# Changes to a minibinder against a phage major tail protein

The target is a phage major tail protein of the TP901-1 family.

Target sequence: MKIQRKYMAHYLNAAFTDPEASYVRLGRDLEEYAPELSANVEKKSNILGETSIVIDSYQKQGEVSPYYAEEGDPLFEKLQAILDGDLVLDDLKTDMVEVKLWGDEDGAYPAVKEECYIEIVSYGGDTTGYQIPFNVHYTGVKTKGTFDPSTKTFTAAG

Starting binder sequence: DEIDRMVDGMSPEEFGRFVERLLRDPKYREIVEFYADHYQVRLALYPSPEGRARAFRRFRRNIRRFYRRVKRAEQ

Predicted structure:
Amino acid sequence: MKIQRKYMAHYLNAAFTDPEASYVRLGRDLEEYAPELSANVEKKSNILGETSIVIDSYQKQGEVSPYYAEEGDPLFEKLQAILDGDLVLDDLKTDMVEVKLWGDEDGAYPAVKEECYIEIVSYGGDTTGYQIPFNVHYTGVKTKGTFDPSTKTFTAAG
Amino acid sequence: DEIDRMVDGMSPEEFGRFVERLLRDPKYREIVEFYADHYQVRLALYPSPEGRARAFRRFRRNIRRFYRRVKRAEQ
């Protein structure tokens, strides 16, 4: 039997465009959050018929499904505001902090912050509760640093 | 400090019950969950008897430090 253990925690910034970050841990209900890289792969042939492969970009994306809405959760409040206001474009922009759970240096954990956009997939859910599943579209703008779980504070390196 | 003596004086079983109590209290739950996850990851990575003992000492230290911080903030 294979035993698997999550080695990373994911914190989504529920502040979006608000100035003070508000990190919410994703995924006690998620069995797995594993962002996918989708490479842009081009096949090019020269005039001699020789083929080459070019990878020139990635489209990194994660899926948060299910997400159960809870009263008083700042992430729920923001997702509902996006729905109620039909928000688009940069109003959907935030960041995700990925924390390495194998590290610990006196309460600060190695982490990477990455800029992303939130795409709400649906809303309503079922008899188990109100659900707002969403996708996370990463931009590739990354900052290395540390995360203090006791204050939910990201600190950029250098 | 009184809090340090209390936590460090607990048996492993007493400490387990203490952590369970903290997990039911909204003031502590989320951050104690993080430290519990960290503990489980270290147990998986370092399964020797020595590795397990170190993981437990780190877990107790993290819980003690966080509990003390919350209690002092209530002053």
């Amino acid at each position: 039997m294979k035993i698997q253990r999550k080695y990373m925690a994911h914190y989504l910034n529920a502040a979006f465009t608000d100035p003070e970050a508000s990190y919410v841990r994703l995924g006690r209900d998620l069995e797995e959050y594993a962002p996918e890289l989708s490479a842009n792969v081009e096949k090019k042939s020269n005039i001699l018929g020789e083929t080459s492969i070019v990878i020139d970009s990635y489209q990194k994306q994660g899926e948060v499904s299910p997400y159960y809405a809870e009263e008083g959760d700042p992430l729920f409040e923001k997702l509902q505001a996006i729905l109620d206001g039909d928000l688009v474009l940069d109003d959907l922009k935030t960041d995700m902090v990925e924390v390495k759970l194998w590290g610990d240096e006196d309460g600060a954990y190695p982490a990477v912050k990455e800029e992303c956009y939130i795409e709400i997939v649906s809303y309503g859910g079922d008899t188990t509760g109100y659900q707002i599943p969403f996708n996370v579209h990463y931009t590739g703008v990354k900052t290395k640093g540390t995360f203090d779980p006791s204050t939910k504070t990201f600190t950029a390196a250098g | 400090d009184e809090i340090d003596r209390m936590v460090d004086g607990m048996s492993p079983e007493e400490f387990g019950r203490f952590v369970e109590r903290l997990l039911r209290d909204p003031k502590y739950r989320e951050i104690v969950e993080f430290y519990a996850d960290h503990y489980q990851v270290r147990l998986a990575l370092y399964p020797s008897p020595e590795g397990r003992a170190r993981a437990f000492r780190r877990f107790r230290r993290n819980i003690r430090r966080f509990y003390r911080r919350v209690k002092r903030a209530e002053q």

All structures and all gains or losses in binding are computed predictions, untested by measurement.

## Phenylalanine in place of Glu33, tyrosine in place of Arg69

The calculation strongly disfavors this design against the starting binder, which remains the running best. Binder Glu33, on helix 3, only grazes target Arg25 and Arg28, while binder Arg69, on helix 4, hydrogen bonds to target Ser150. With both aromatic replacements the binder cannot be placed reliably, so no new contacts explain the loss.

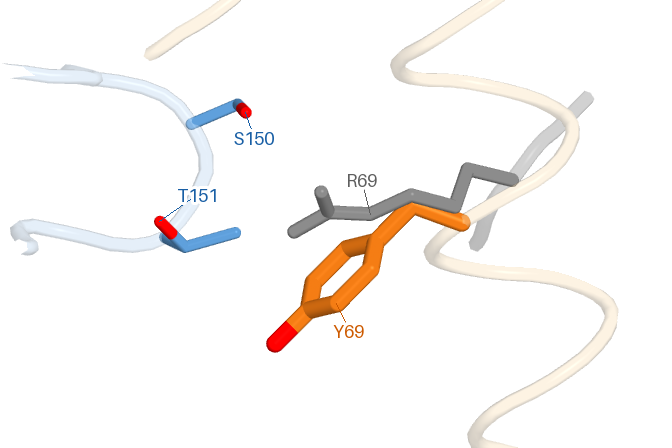
Tyrosine (new, orange) in place of binder Arg69 (old, gray), with target Ser150 and Thr151 in blue. Here and below, any dashes link polar atoms that lie close in one sampled model; the text goes by what most predictions agree on, which may be fewer bonds.

## Glutamine in place of Phe34, tyrosine in place of Asn62

These changes are predicted to destabilize the complex greatly. Binder Phe34, on helix 3, lies against target Ala9, Tyr11, Val99, Leu101, Tyr109 and Pro149, whereas Asn62, on binder helix 4, hardly reaches target Tyr109. The design has no dependable binding mode, but a polar amide probably suits that hydrophobic patch poorly.

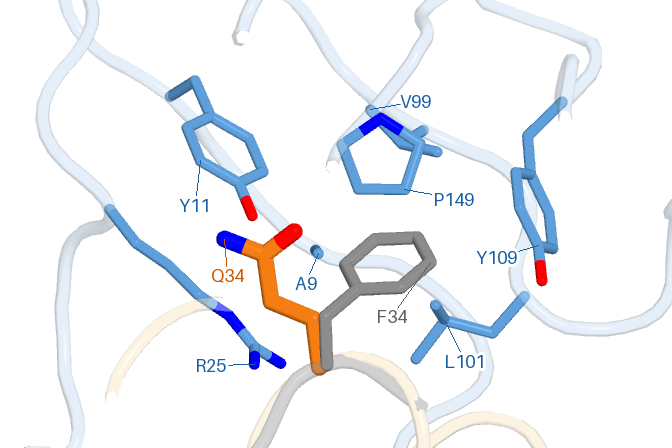
Glutamine in place of Phe34, overlaid on the earlier pose, with target Tyr11, Leu101 and Tyr109.

## Asparagine in place of Ile31, leucine in place of Phe34

This pair is heavily disfavored, and its position on the target is uncertain. In the running best, Ile31 of binder helix 3 rests on target Pro149 and Ser150. Asparagine makes that position polar, and leucine lacks phenylalanine's broad ring, so either change could loosen the packing around target Pro149.

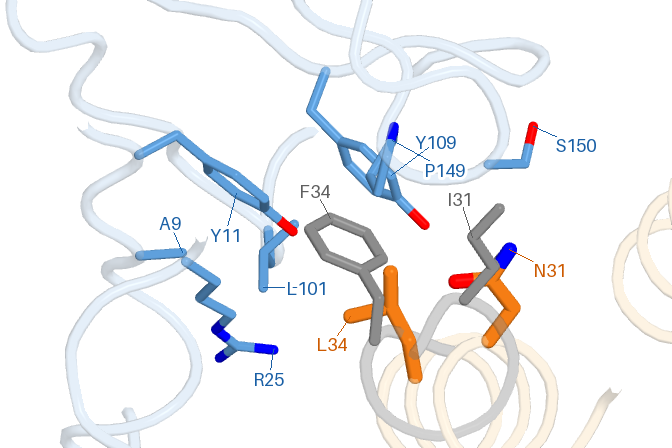
Asparagine in place of Ile31 and leucine in place of Phe34, with target Tyr109, Pro149 and Ser150.

## Arginine in place of Asn62, tyrosine in place of Arg65

The calculation disfavors these helix 4 changes and finds no trustworthy pose. Tyrosine cannot keep the salt bridge from binder Arg65 to target Asp106. An arginine one turn away apparently does not compensate, though it could also be harmful itself.

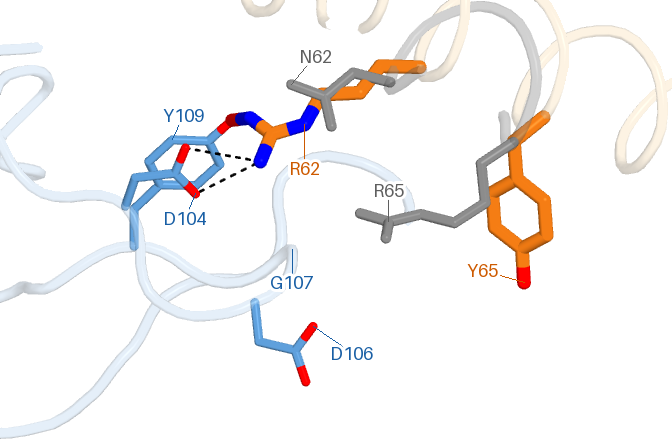
Arginine in place of Asn62 and tyrosine in place of Arg65, with target Asp104, Asp106 and Tyr109.

## Glutamine in place of His38, glutamate in place of Arg69

A large destabilization is predicted. His38, on binder helix 3, both packs against and hydrogen bonds to target Tyr109. Glutamine removes its ring, while glutamate reverses the charge beside target Ser150. With no reliable model of the complex, the cause stays open.

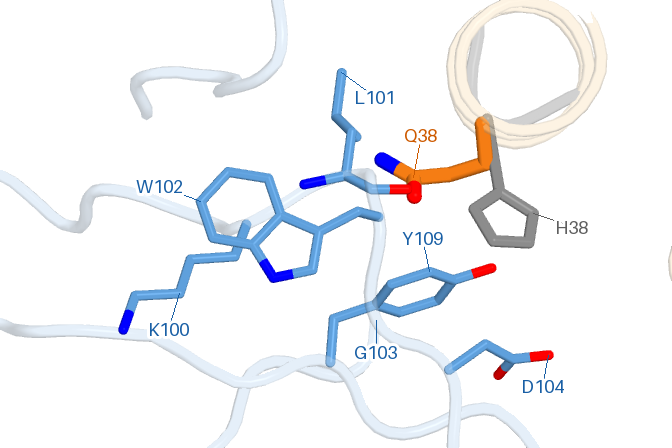
Glutamine in place of His38, overlaid on the earlier pose, with target Leu101, Trp102 and Tyr109.

## Valine in place of Phe34, asparagine in place of Asp37

The design is strongly disfavored and cannot be positioned with confidence. Valine is probably too short to cover the patch beneath binder Phe34. Neutral asparagine also gives up the salt bridge from binder Asp37, one turn along helix 3, to target Arg25.

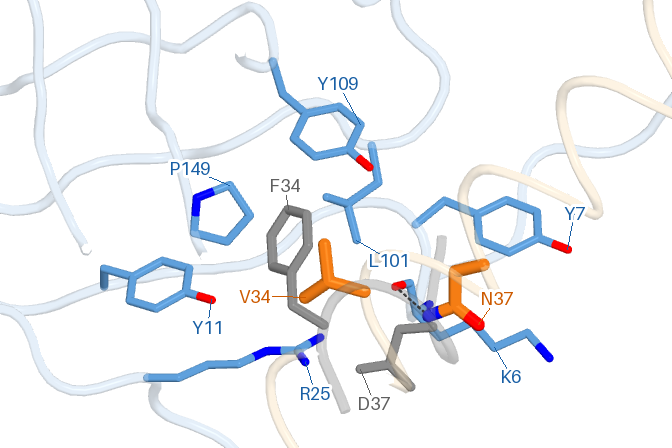
Valine in place of Phe34 and asparagine in place of Asp37, with target Tyr11, Arg25 and Leu101.

## Serine in place of His38, glutamate in place of Ala44

The calculation strongly favors this design, and both changes enter the running best. Binder Ser38 keeps histidine's contacts with target Tyr109, adds packing against target Leu101, and hydrogen bonds to that leucine's backbone and to target Glu105. Its small size may let the helix sit closer.

Further along helix 3, binder Glu44 lies against target Arg5, as alanine does, and adds a hydrogen bond to target Tyr7. A carboxylate plausibly suits this basic loop, although the two changes' contributions cannot be separated.

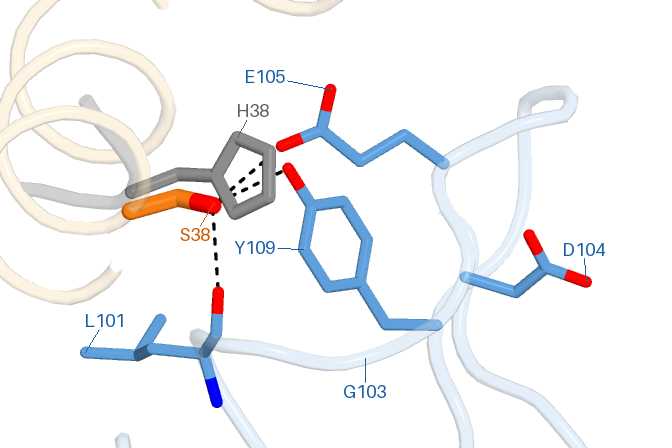
Serine in place of His38, with target Leu101, Glu105 and Tyr109.

## Aspartate in place of Phe34, tryptophan in place of Ser38

Against the new running best, this pair is predicted to destabilize the complex severely. No credible pose emerges. Aspartate would bring a charge into the target's hydrophobic patch, and tryptophan would likely crowd the space serine occupies beside target Leu101 and Tyr109.

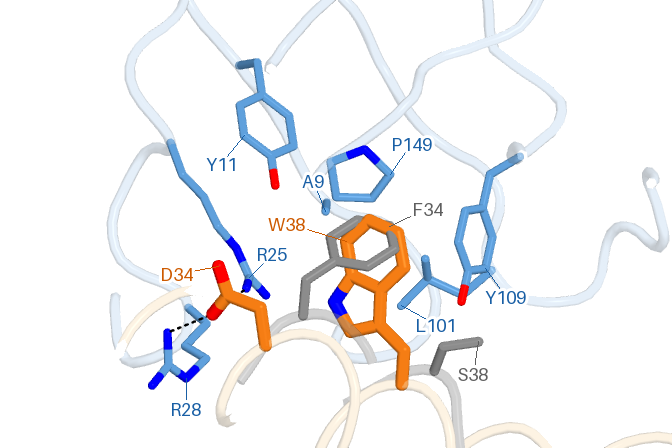
Aspartate in place of Phe34 and tryptophan in place of Ser38, with target Tyr11, Leu101 and Tyr109.

## Threonine in place of Ile31, asparagine in place of Arg42

These helix 3 changes are predicted to stabilize the complex, and both are carried forward. Binder Thr31 still rests on target Ser150 but trades isoleucine's packing against target Pro149 for a hydrogen bond to its backbone, which suits a branched side chain bearing a hydroxyl. Binder Asn42 stays against target Trp102 without arginine's bond to that backbone.

Helix 4 may also contribute: binder Arg58 and Arg61 gain packing against target Asp104 and Asp106, respectively, and binder Asn62 gains a hydrogen bond to target Tyr109.

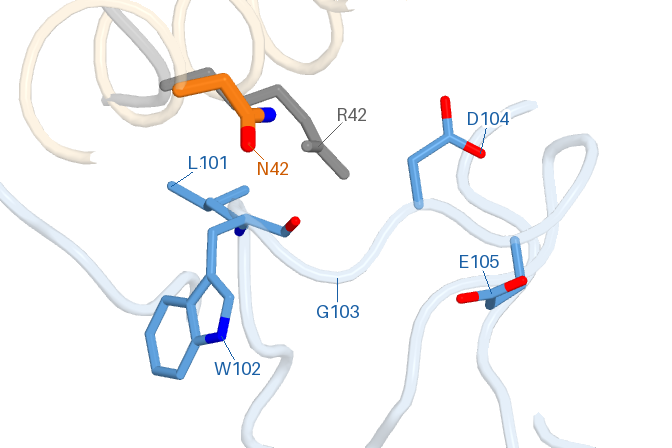
Asparagine in place of Arg42, with target Trp102 and Asp104.

## Methionine in place of Gln40, leucine in place of Arg69

The calculation is essentially indifferent, so the running best stands. Neither side chain at binder position 40, on helix 3, holds a lasting contact. Binder Leu69 loses the hydrogen bond to target Ser150, but binder Tyr35 gains one, and binder Arg65 moves its salt bridge from target Asp106 to Asp148. These exchanges may cancel.

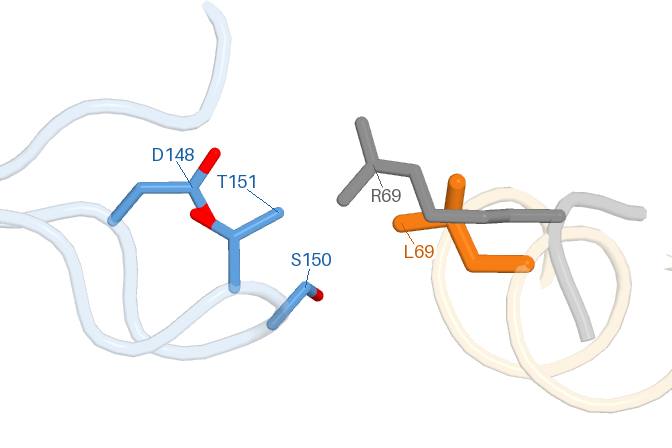
Leucine in place of Arg69, with target Asp148, Ser150 and Thr151.

## Methionine in place of Gln40, glutamate in place of Arg72

Predicted stability is about unchanged, and neither change is kept. Binder Met40 merely brushes target Arg5, and position 72, on binder helix 4, has no persistent contact with either charge. Both positions appear peripheral.

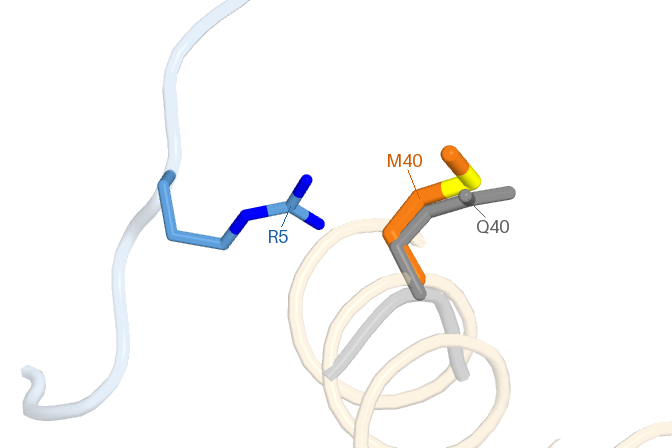
Methionine in place of Gln40, with target Arg5.

## Histidine in place of Phe66, leucine in place of Arg69

This design is neither favored nor disfavored, leaving the running best as it is. On helix 4, binder His66 preserves phenylalanine's packing against target Ser150 and adds a hydrogen bond to it. Binder Tyr35 bonds there too. These gains may offset the loss of binder Arg69's bond to the same serine and binder Arg65's links to target Asp106.

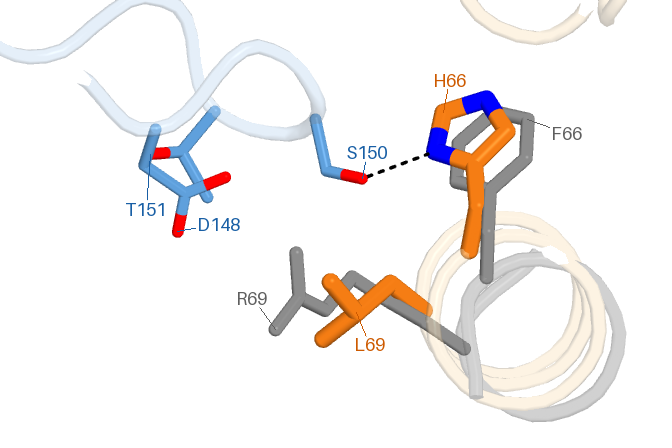
Histidine in place of Phe66 and leucine in place of Arg69, with target Asp148, Ser150 and Thr151.

## Tyrosine in place of Asp37, aspartate in place of Asn62

The pair is disfavored by a wide margin. Binder Tyr37 gives up the salt bridge to target Arg25, instead bonding to the backbone of target Lys6 and leaning on target Leu101. Binder Asp62 loses asparagine's hydrogen bonds to target Asp104 and Tyr109. Binder Phe34 also leaves target Ala9 and Val99, suggesting that the bulky tyrosine disturbs the central packing.

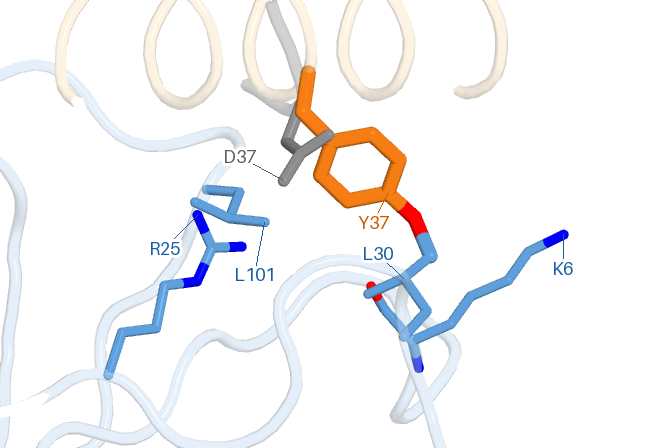
Tyrosine in place of Asp37, with target Lys6, Arg25 and Leu101.

## Leucine in place of Phe34, serine in place of Val41

Together these changes are predicted to destabilize the complex. Binder Leu34 still reaches target Leu101, Tyr109 and Pro149 but misses Ala9, Tyr11 and Val99. On the same helix, binder Ser41 keeps valine's contact with target Tyr7 and loses Leu101 and Trp102. Reduced hydrophobic coverage is the likely cost.

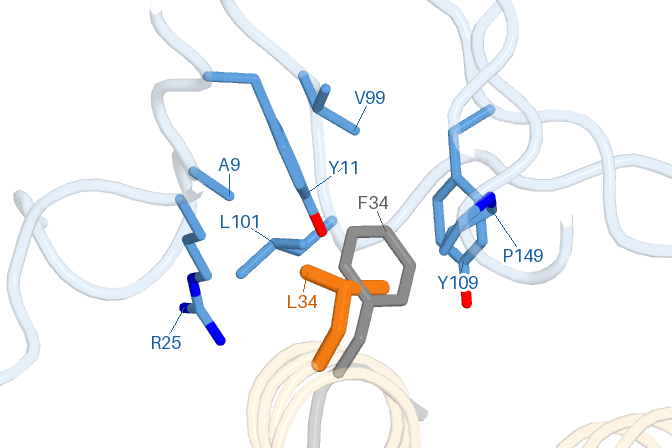
Leucine in place of Phe34, with target Ala9, Tyr11, Val99 and Leu101.

## Valine in place of Glu30, aspartate in place of Asn62

The calculation finds little difference, and the running best is retained. Binder Val30, on helix 3, loses glutamate's salt bridge to target Lys152. Binder Asp62 keeps the hydrogen bond to target Tyr109 but not to Asp104. New contacts, including binder Asp37 against target Leu101, may compensate. Since Asp62 is tolerated here, binder Tyr37 is the likelier cause of the large loss when those two are paired.

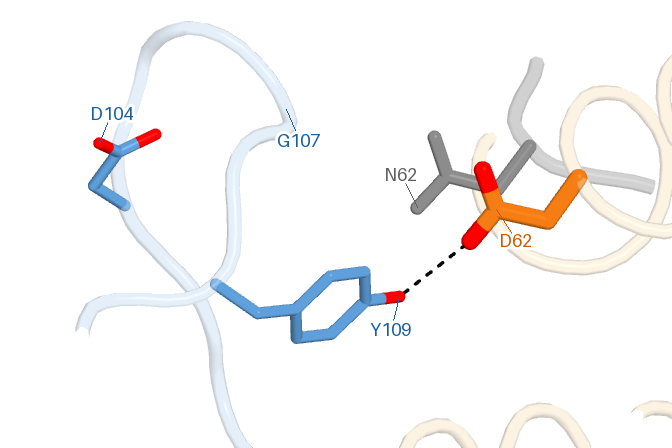
Aspartate in place of Asn62, with target Asp104, Gly107 and Tyr109.

## Histidine in place of Ser38, arginine in place of Asn42

Restoring these starting residues is strongly disfavored. Binder His38 keeps the bond to the backbone of target Leu101 but loses serine's packing there and its hydrogen bond to target Tyr109. Binder Arg42 leaves target Trp102 for a salt bridge with Asp104, while binder Arg61 loses its own bridge to that aspartate. The larger side chains may fit this target loop less closely.

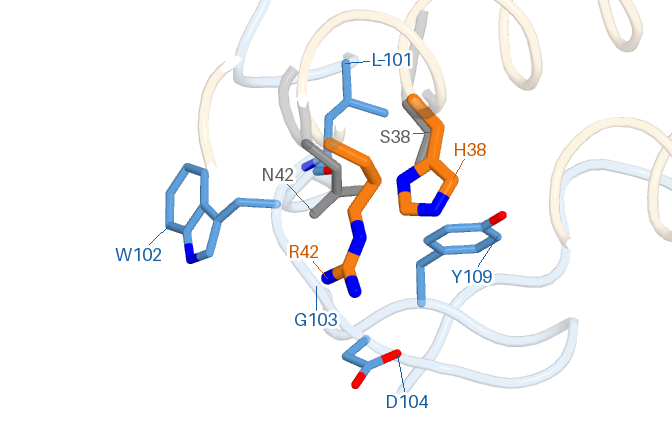
Histidine in place of Ser38 and arginine in place of Asn42, with target Leu101, Trp102, Asp104 and Tyr109.

## Glutamine in place of Ser38, lysine in place of Arg61

The complex is predicted to be much less stable. Binder Gln38 holds on to target Tyr109 but loses Leu101 altogether. On helix 4, binder Lys61 pairs only with target Asp106, whereas arginine's broader charged group also reaches Asp104. Keeping polarity and charge seems insufficient when the shapes change.

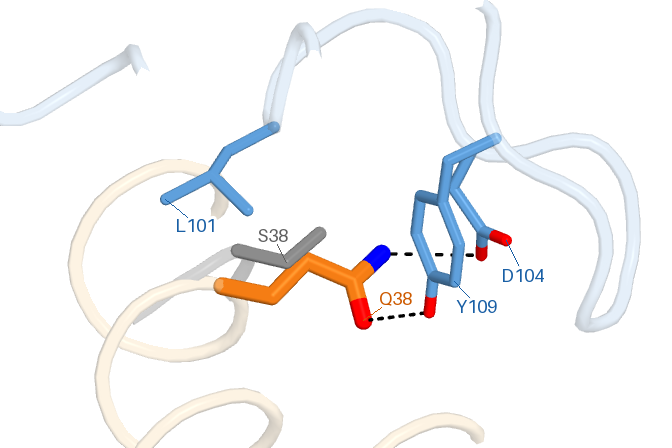
Glutamine in place of Ser38, with target Leu101, Asp104 and Tyr109.

## Histidine in place of Ser38, alanine in place of Glu44

The calculation disfavors this reversal. Binder His38 again lacks the packing against target Leu101 and the hydrogen bond to Tyr109. Binder Ala44 loses glutamate's packing and salt bridge with target Arg5, along with its hydrogen bond to Tyr7. This supports the serine and glutamate as a pair without isolating either.

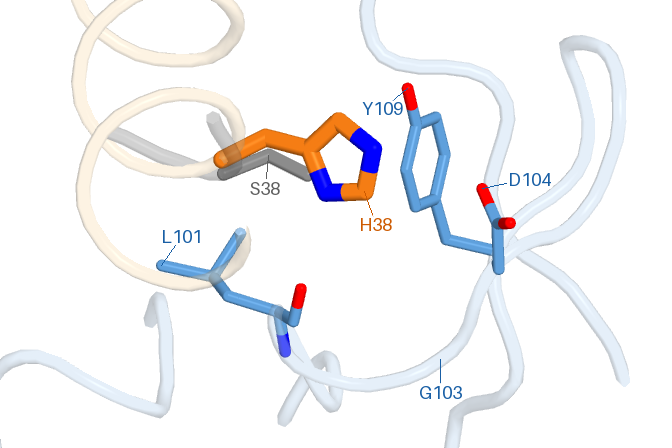
Histidine in place of Ser38, with target Leu101, Gly103 and Tyr109.

## The resulting binder and the target's preferences

The best design overall has threonine in place of Ile31, serine in place of His38, asparagine in place of Arg42 and glutamate in place of Ala44. The calculation strongly favors it over the start and models its interface with confidence.

Final binder sequence: DEIDRMVDGMSPEEFGRFVERLLRDPKYRETVEFYADSYQVNLELYPSPEGRARAFRRFRRNIRRFYRRVKRAEQ

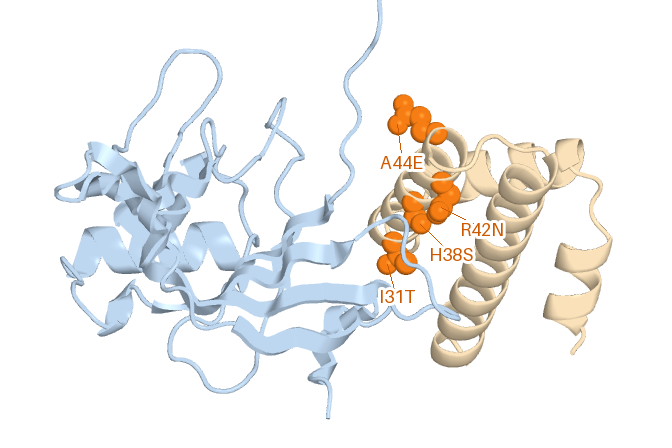
The whole final complex, with the target pale blue, the binder pale orange and side chains that differ from the start as orange spheres.

The predictions favor an interface carried by binder helix 3. Phe34 spreads an aromatic ring over the target's hydrophobic patch, while nonpolar Val41 and Leu45 cover target Tyr7 and Trp102. Around these, the preferred binder has a small hydroxyl side chain at 38 beside target Leu101 and Tyr109, carboxylates at 37 and 44 facing target Arg25 and Arg5, and compact polar residues at 31 and 42. On binder helix 4, Arg61 and Arg65 complement the acidic loop containing target Asp104 and Asp106.

Binder positions 30, 40, 62, 66, 69 and 72 each tolerate at least one replacement. The predictions argue against smaller or polar residues at 34, larger ones at 38, loss of the acid at 37 and loss of hydrophobic contact at 41. Because the changes all come in pairs, each preference at a single position remains an inference.